# An antibody Fv against a plant Myb-like domain

The target was a Myb-like domain-containing protein from Pentapetalae, possibly just one domain of it. Its site comprised helical surfaces and a connecting loop.

Target sequence: MTKVWFSTYPAIPQLRRKKLPWTREEEEKLKEGFQMYSSLNEKSIPWKNILDYGESVFQKGRTPMDLKDKWRNICKGSLKL

Starting Fv: VH: QVQLVQSGAEVKKPGSSVKVSCKASGGTSNNYIISWVRQAPGQGLEWMGWILVGNGRTNYAQKFQGRVIITADESSNTAYMELNSLKSEDTAVYYCAKLSLIPDEYDPDAGVIVFGIWGQGTMVTVSS VL: DIVLTQTPLSLPVSLGDQASISCRSSQSLTDSDGLTFLHWYLQKPGQSPKLLIYKGSDRFSGVPDRFSGSGSGTDFTLKISRVEAEDLGVYFCSQARNILTFTFGAGTKLELK

Modelled complex:
Amino acid sequence: MTKVWFSTYPAIPQLRRKKLPWTREEEEKLKEGFQMYSSLNEKSIPWKNILDYGESVFQKGRTPMDLKDKWRNICKGSLKL
Amino acid sequence: QVQLVQSGAEVKKPGSSVKVSCKASGGTSNNYIISWVRQAPGQGLEWMGWILVGNGRTNYAQKFQGRVIITADESSNTAYMELNSLKSEDTAVYYCAKLSLIPDEYDPDAGVIVFGIWGQGTMVTVSS
Amino acid sequence: DIVLTQTPLSLPVSLGDQASISCRSSQSLTDSDGLTFLHWYLQKPGQSPKLLIYKGSDRFSGVPDRFSGSGSGTDFTLKISRVEAEDLGVYFCSQARNILTFTFGAGTKLELK
């Protein structure tokens, strides 16, 4: 007997959980990691290293691209003074 | 081209403190990490801790937590390591080193962290 | 803490010999993406340590090709195909597997017989 599980899951909590809102603690850890790791390499930001640095704080499923995108949004927000 | 120059040798008595300086020159940034590593005579290297010079954030090896204080003066590009309650087994050469990331050639978001540039070392002798 | 065990602690050689130095780690130093956090430093007599090999096998700039590193996971080897006088000193393995925390092996002294 074949089970068809994905038709009932993909449209509900699984997708929203993969894009959970950033918590204040995650944003603080991202800023901390950026300042630290940008000090180690002047030309590029090691987003994977930053992700690993904040492993105990970042929600499961965050990726280096998620951190990069979030950082860009933080920077845009700072310019909206 | 970055160079690290440390303060001169020190002779200390048990129970006292020592503060070693590490001045960075030749760099373009005030935002860098200085790590401290010591080497007792005839022994290996022990990591003590580091400081991010730009904001004063530190991380200490558990062995040294509570006895070591690492500070920095960003305006002079100088880091300091203070070791308190000295004992004879603290006799060692104390090195500062700048941490560097070497990017991975296959994943531009990743790299490894090494001790890239080392100071000349500062001998600290603790004897009564 | 991750413990690095180097063998031998002393390695007497004649010039022109092949030398082999082992570093074993209490935990894997290779992550799920295959990135290796084991590095080798050489401390020549009277000098500060200098980076020799990083990522287990990659030679740092200016390091001669007679130096080679190999291994993964917990077992790593540094080889010198033909020892020269300038290679004498103490070799340390180092790990940075956990973020910005570090340990070293006890060192292997490469010295003339």

All structures and binding calls here came from prediction, and none was measured. Antibody residues are marked HC (heavy chain) or LC (light chain) and numbered sequentially along each chain; unmarked residues are the target's.

## The hydrophobic patch and Lys48

The first design combined HC Ile33→Lys, HC Leu99→Ala and LC Ile99→Leu. HC Ile33 had rested against Leu40, which HC Leu99 grazed, while LC Ile99 met Tyr37, Asp52 and Tyr53. The result was a far poorer predicted binder, with no reliable pose. Placing a charge against hydrophobic Leu40 was one plausible cause.

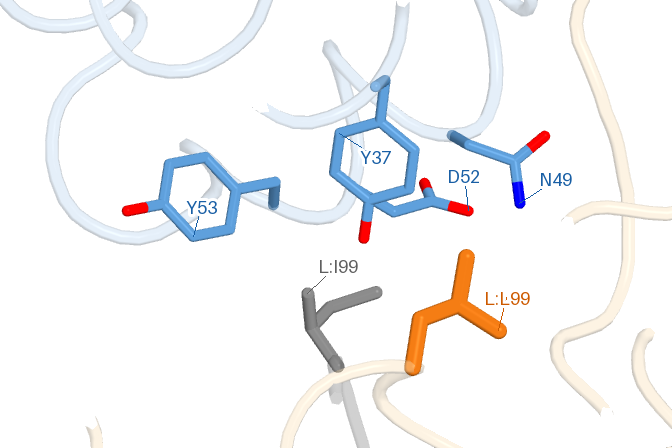
LC Ile99→Leu overlaid on the parent's pose near Tyr37 and Tyr53, with the old side chain gray, the new orange and target residues blue. Throughout, dashed lines are the polar contacts of just the one model drawn; a bond that most other predictions lack is treated as absent in the text.

Next came HC Leu101→Val and LC Asp31→Tyr. The leucine had contacted Leu40, Asn41 and Pro46, and the aspartate formed a salt bridge with Lys48. The pair was expected to reduce affinity sharply. No convincing complex emerged, perhaps because both reach and charge pairing were sacrificed.

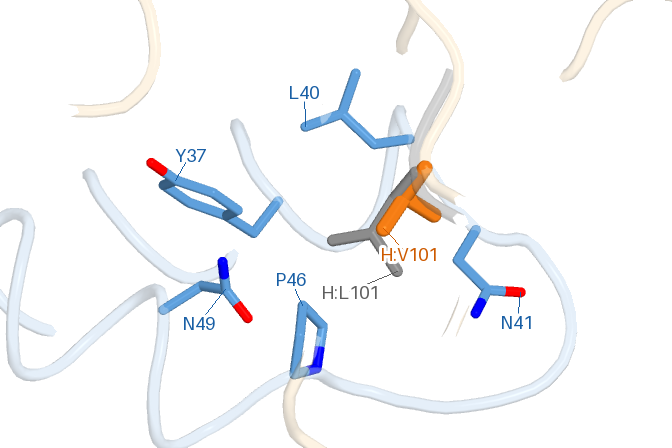
HC Leu101→Val overlaid on the parent's pose beside Leu40, Asn41 and Pro46.

HC Ile113→Tyr, LC Leu35→Glu and LC Ile99→Ala changed both isoleucines touching Tyr37, plus a leucine skimming Lys48. By the model, this design was much less likely to bind and had no dependable pose. Crowding one spot while hollowing another may have spoiled the fit.

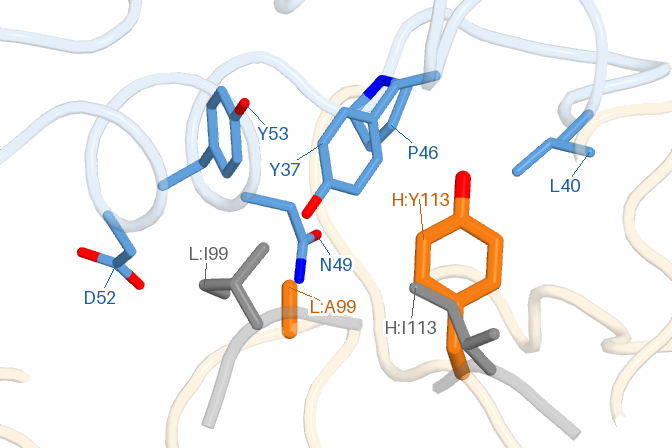
LC Ile99→Ala and HC Ile113→Tyr around Tyr37, Leu40 and Tyr53.

HC Asp107→Ser and HC Asp109→Ser removed two CDR-H3 charges. The first aspartate had brushed Lys48; the second lay against Trp47 and Pro64 and made backbone hydrogen bonds with Trp47 and Lys48. The change was predicted to be harmless but no improvement, so the parent stayed. The packing and LC Asp31's salt bridge disappeared, yet the backbone bonds survived, suggesting that the main chain mattered most here.

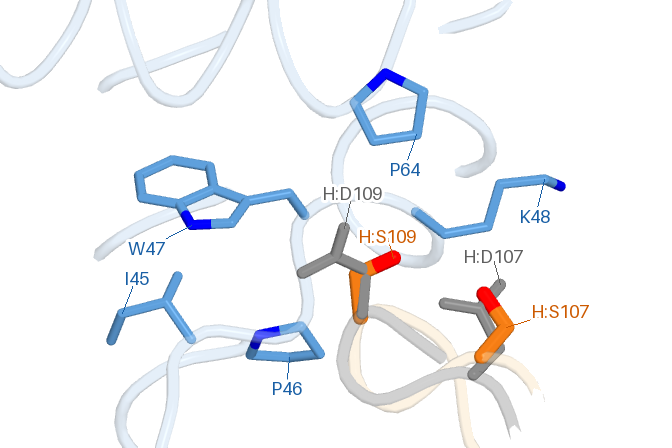
HC Asp107→Ser and HC Asp109→Ser near Trp47, Lys48 and Pro64.

## The helix face and the Asn41 loop

HC Arg57→Ser and HC Ala110→Asp replaced an arginine that paired with Glu32 and touched Met36, and an alanine against Lys48. Together they were expected to hurt badly. The Fv could not be placed reliably; possibly serine covered too little helix, or aspartate did not fit despite the nearby positive charge.

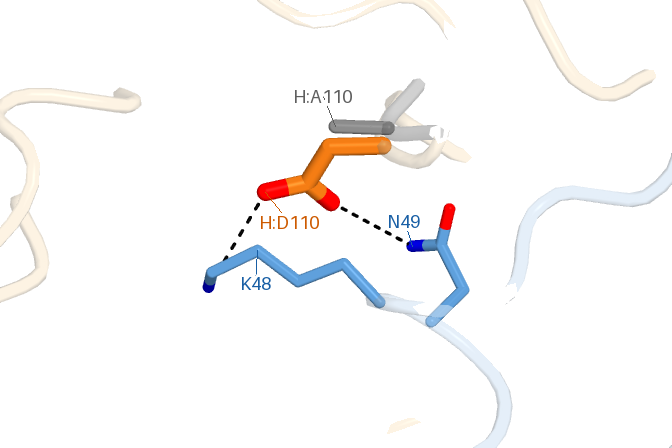
HC Ala110→Asp beside Lys48 and Asn49.

Another design carried HC Leu52→Asn, HC Pro103→Glu and LC Ile99→Val. The leucine had covered Gln35 and Met36, the proline just reached Asn41, and the isoleucine sat against Tyr37 and Tyr53. Modelled binding became far less likely. With no trustworthy pose, reduced hydrophobic contact was only a guess at the cause.

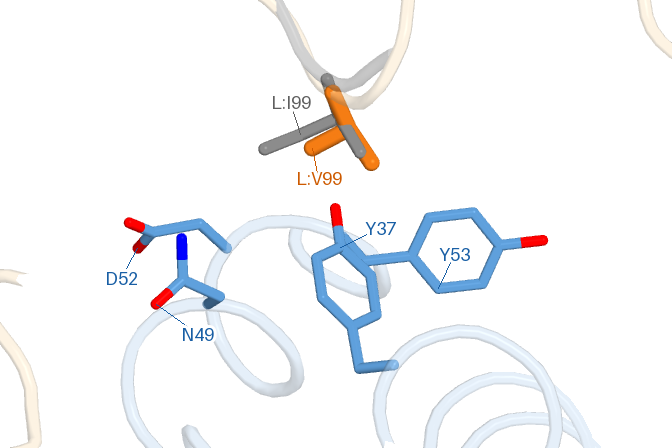
LC Ile99→Val overlaid on the parent's pose near Tyr37, Asp52 and Tyr53.

HC Leu101→Phe and HC Pro103→Glu both faced the target loop, where the leucine had shared a backbone hydrogen bond with Leu40 and the proline grazed Asn41. This was a better predicted binder and became the parent. Phenylalanine lost that bond but kept the packing and added Asn49, while glutamate hydrogen-bonded to Asn41. Elsewhere, HC Leu52 shifted onto Ser39 and HC Asn31 lost its contacts. Fuller coverage of the loop probably outweighed the losses.

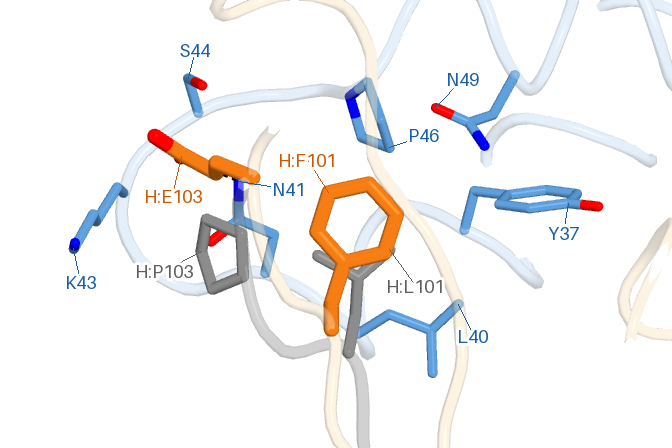
HC Leu101→Phe and HC Pro103→Glu with Leu40, Asn41, Pro46 and Asn49.

## Around Ser39

On this parent, HC Leu52→Asn and HC Ala110→Ser altered contacts with Ser39 and Lys48, respectively. The combination was predicted to be very harmful and gave no credible pose. Both sites became more polar, but their effects could not be separated.

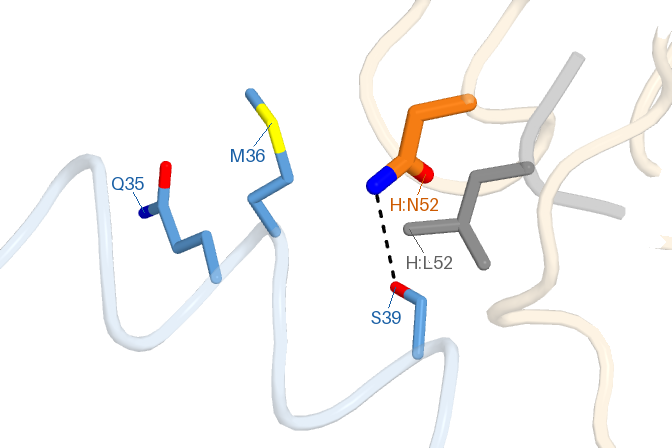
HC Leu52→Asn near Gln35, Met36 and Ser39.

HC Ile33→Thr was then paired with HC Leu52→Asn, changing residues that leaned on Leu40 and Ser39. Expected affinity fell steeply. Both replacements scarcely reached those partners, and although new polar contacts formed elsewhere, HC Trp50 and HC Arg57 let go of Met36 and the Glu32 salt bridge broke. The new bonds apparently could not make up for this.

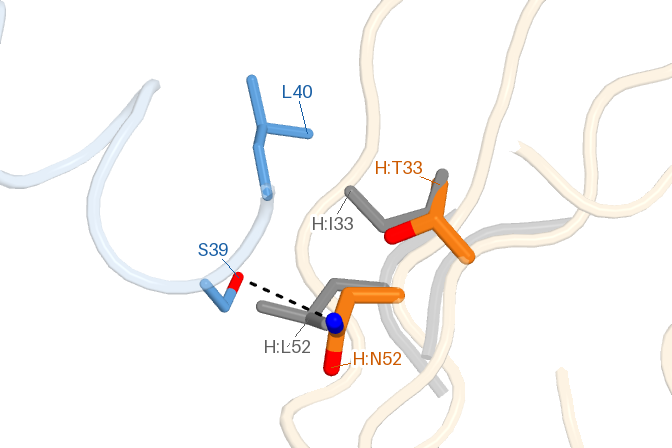
HC Ile33→Thr and HC Leu52→Asn by Ser39 and Leu40, with the parent overlaid on the new pose.

## Tyr53 and the loop contacts

HC Val53→Ile and LC Leu100→Arg changed a valine without steady target contact and a leucine touching Tyr53. The model made this design more likely to bind, and both mutations were kept. The isoleucine still made no steady contact, whereas arginine lay along Tyr53 and hydrogen-bonded to its backbone. That bond may have helped despite the nearby positive Lys29, although neither mutation was tested alone.

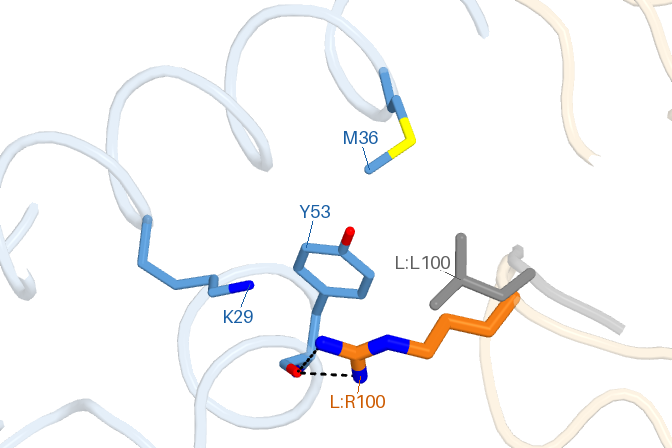
LC Leu100→Arg among Lys29, Met36 and Tyr53.

HC Leu99→Tyr and HC Glu103→Leu followed. The original leucine had hardly reached Leu40, while the glutamate bonded to Asn41 and touched Lys43. These were expected to hurt. Tyrosine settled against Leu40, but HC Leu103 could only rest on Asn41, so the missing hydrogen bond was a likely cost.

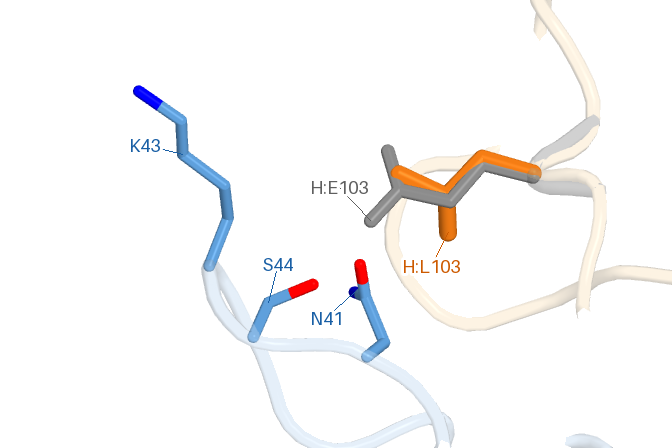
HC Glu103→Leu beside Asn41 and Lys43.

HC Arg57→Tyr, HC Phe101→Trp and LC Asp31→Glu replaced, respectively, the partners of Gln35 and Met36, the target loop, and Lys48. A much poorer predicted binder resulted. Tyrosine bonded to Glu32 and tryptophan added Tyr37, but HC Glu103 lost Asn41, and LC Glu31 sat near negative Asp52 without its salt bridge. Extra aromatic contact seemingly could not offset the disrupted polar pairs.

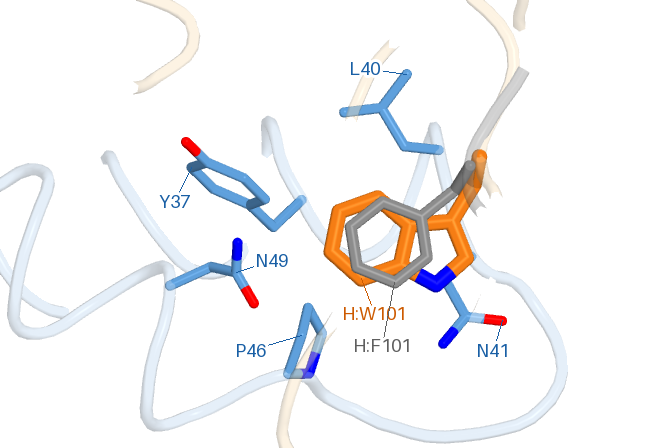
HC Phe101→Trp with Tyr37, Leu40, Asn41 and Pro46.

## CDR-H2 and CDR-L3 along the helices

HC Ile33→Val, HC Leu52→Val and LC Arg97→Tyr changed contacts with Leu40 and Ser39 and a salt bridge to Asp52. Predicted affinity dropped greatly. Both valines maintained contact, but tyrosine only brushed Glu55, and LC Asp31 lay near Asp52. Poorer charge pairing may have contributed, without clearly explaining so large a fall.

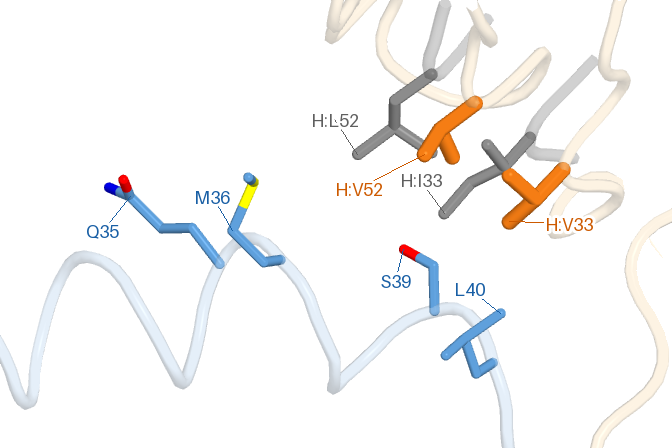
HC Ile33→Val and HC Leu52→Val near Ser39 and Leu40.

HC Asn30→Arg, HC Leu52→Asn and HC Arg57→Leu came together. The first position had no stable contact, the second touched Ser39, and the third bonded to Gln35 and met Met36. The trio was expected to enhance affinity and was carried forward. HC Arg30 stayed unengaged, HC Asn52 hydrogen-bonded to Ser39, and HC Leu57 covered Gln35 and Met36. LC Arg100 gained a salt bridge to Glu32 as LC Arg97 lost its own to Asp52. Since HC Asn52 had also appeared in much poorer designs, its value probably depended on its neighbours.

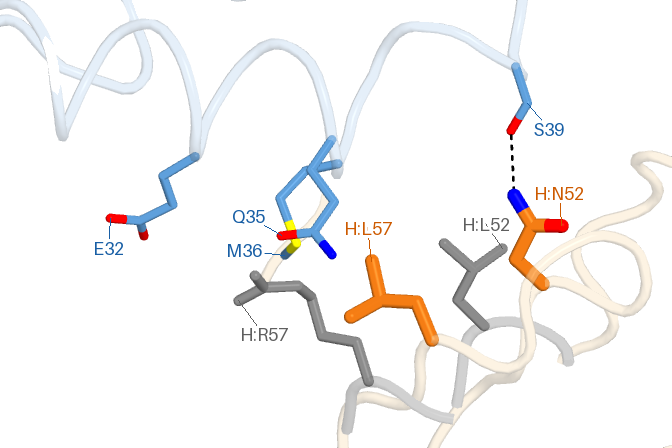
HC Arg57→Leu and HC Leu52→Asn along Glu32, Gln35, Met36 and Ser39.

HC Leu57→Phe, HC Phe101→Glu and HC Glu103→Asp altered the Met36 contact, the ring against the loop and the Asn41 bond. This set was predicted to be severely harmful, leaving no reliable pose. A carboxylate against Leu40 and Pro46 was a plausible culprit.

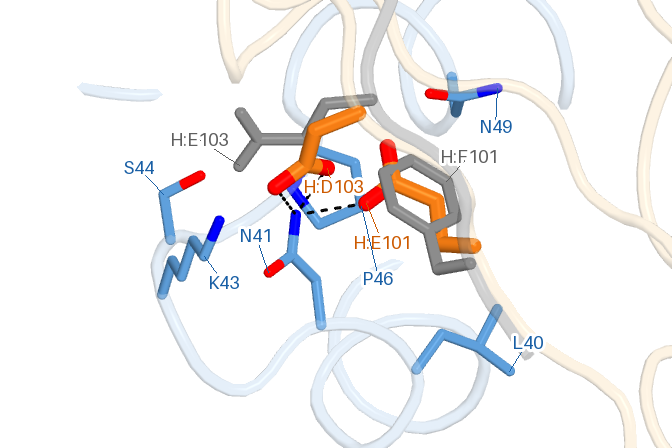
HC Phe101→Glu and HC Glu103→Asp near Leu40, Asn41 and Pro46.

LC Phe37→Tyr and LC Arg100→Leu replaced a ring grazing Asn49 and an arginine engaging Glu32, Met36 and Tyr53. Binding was far less likely by the model, which found no convincing complex. Leucine could supply neither the salt bridge nor the side-chain hydrogen bond, on which this parent may have relied.

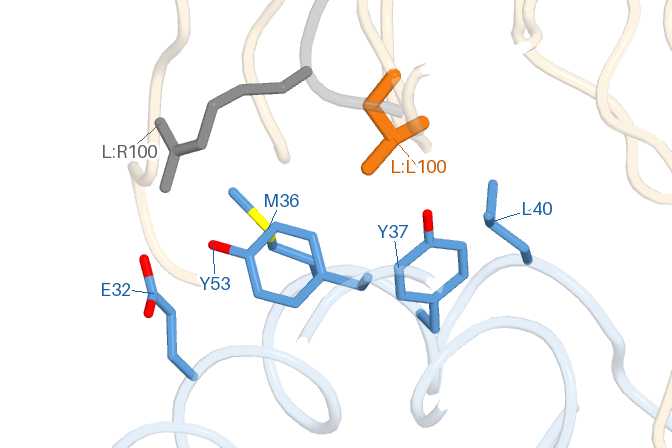
LC Arg100→Leu with Glu32, Met36 and Tyr53.

## The whole interface

The best design carried HC Asn30→Arg, HC Leu52→Asn, HC Val53→Ile, HC Arg57→Leu, HC Leu101→Phe, HC Pro103→Glu and LC Leu100→Arg. It was a far better predicted binder than the start, with a confidently modelled interface.

Final Fv: VH: QVQLVQSGAEVKKPGSSVKVSCKASGGTSRNYIISWVRQAPGQGLEWMGWINIGNGLTNYAQKFQGRVIITADESSNTAYMELNSLKSEDTAVYYCAKLSFIEDEYDPDAGVIVFGIWGQGTMVTVSS VL: DIVLTQTPLSLPVSLGDQASISCRSSQSLTDSDGLTFLHWYLQKPGQSPKLLIYKGSDRFSGVPDRFSGSGSGTDFTLKISRVEAEDLGVYFCSQARNIRTFTFGAGTKLELK

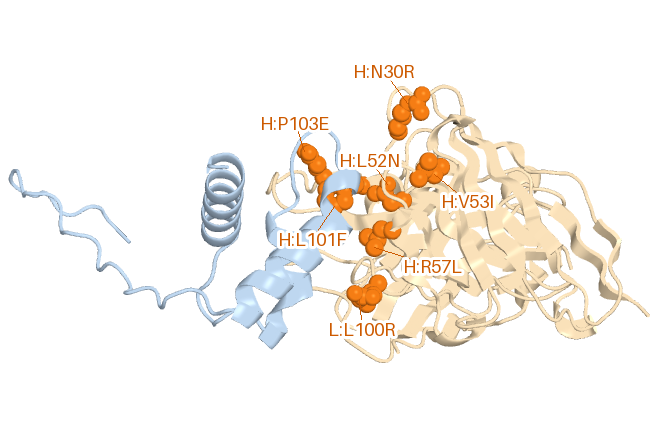
The final complex, with the target pale blue, the binder pale orange and mutated side chains as orange spheres.

The predictions favored a hydrophobic centre over Met36, Tyr37, Leu40 and Pro46, built from aromatic HC Trp50 and HC Phe101 and aliphatic HC Ile33, HC Leu57, HC Ile113 and LC Ile99. Around it they favored matched polar partners: HC Asn52 for Ser39, HC Glu103 for Asn41, LC Arg100 for Glu32 and Tyr53, and LC Asp31 and LC Asp33 for Lys48. The backbone flanking small HC Ala110 held Trp47 through Asn49.

They disfavored designs that put charge against Leu40, enlarged HC Ala110, replaced LC Ile99 or gave up the Asn41 hydrogen bond. Because mutations always came in groups, these preferences applied most firmly to combinations.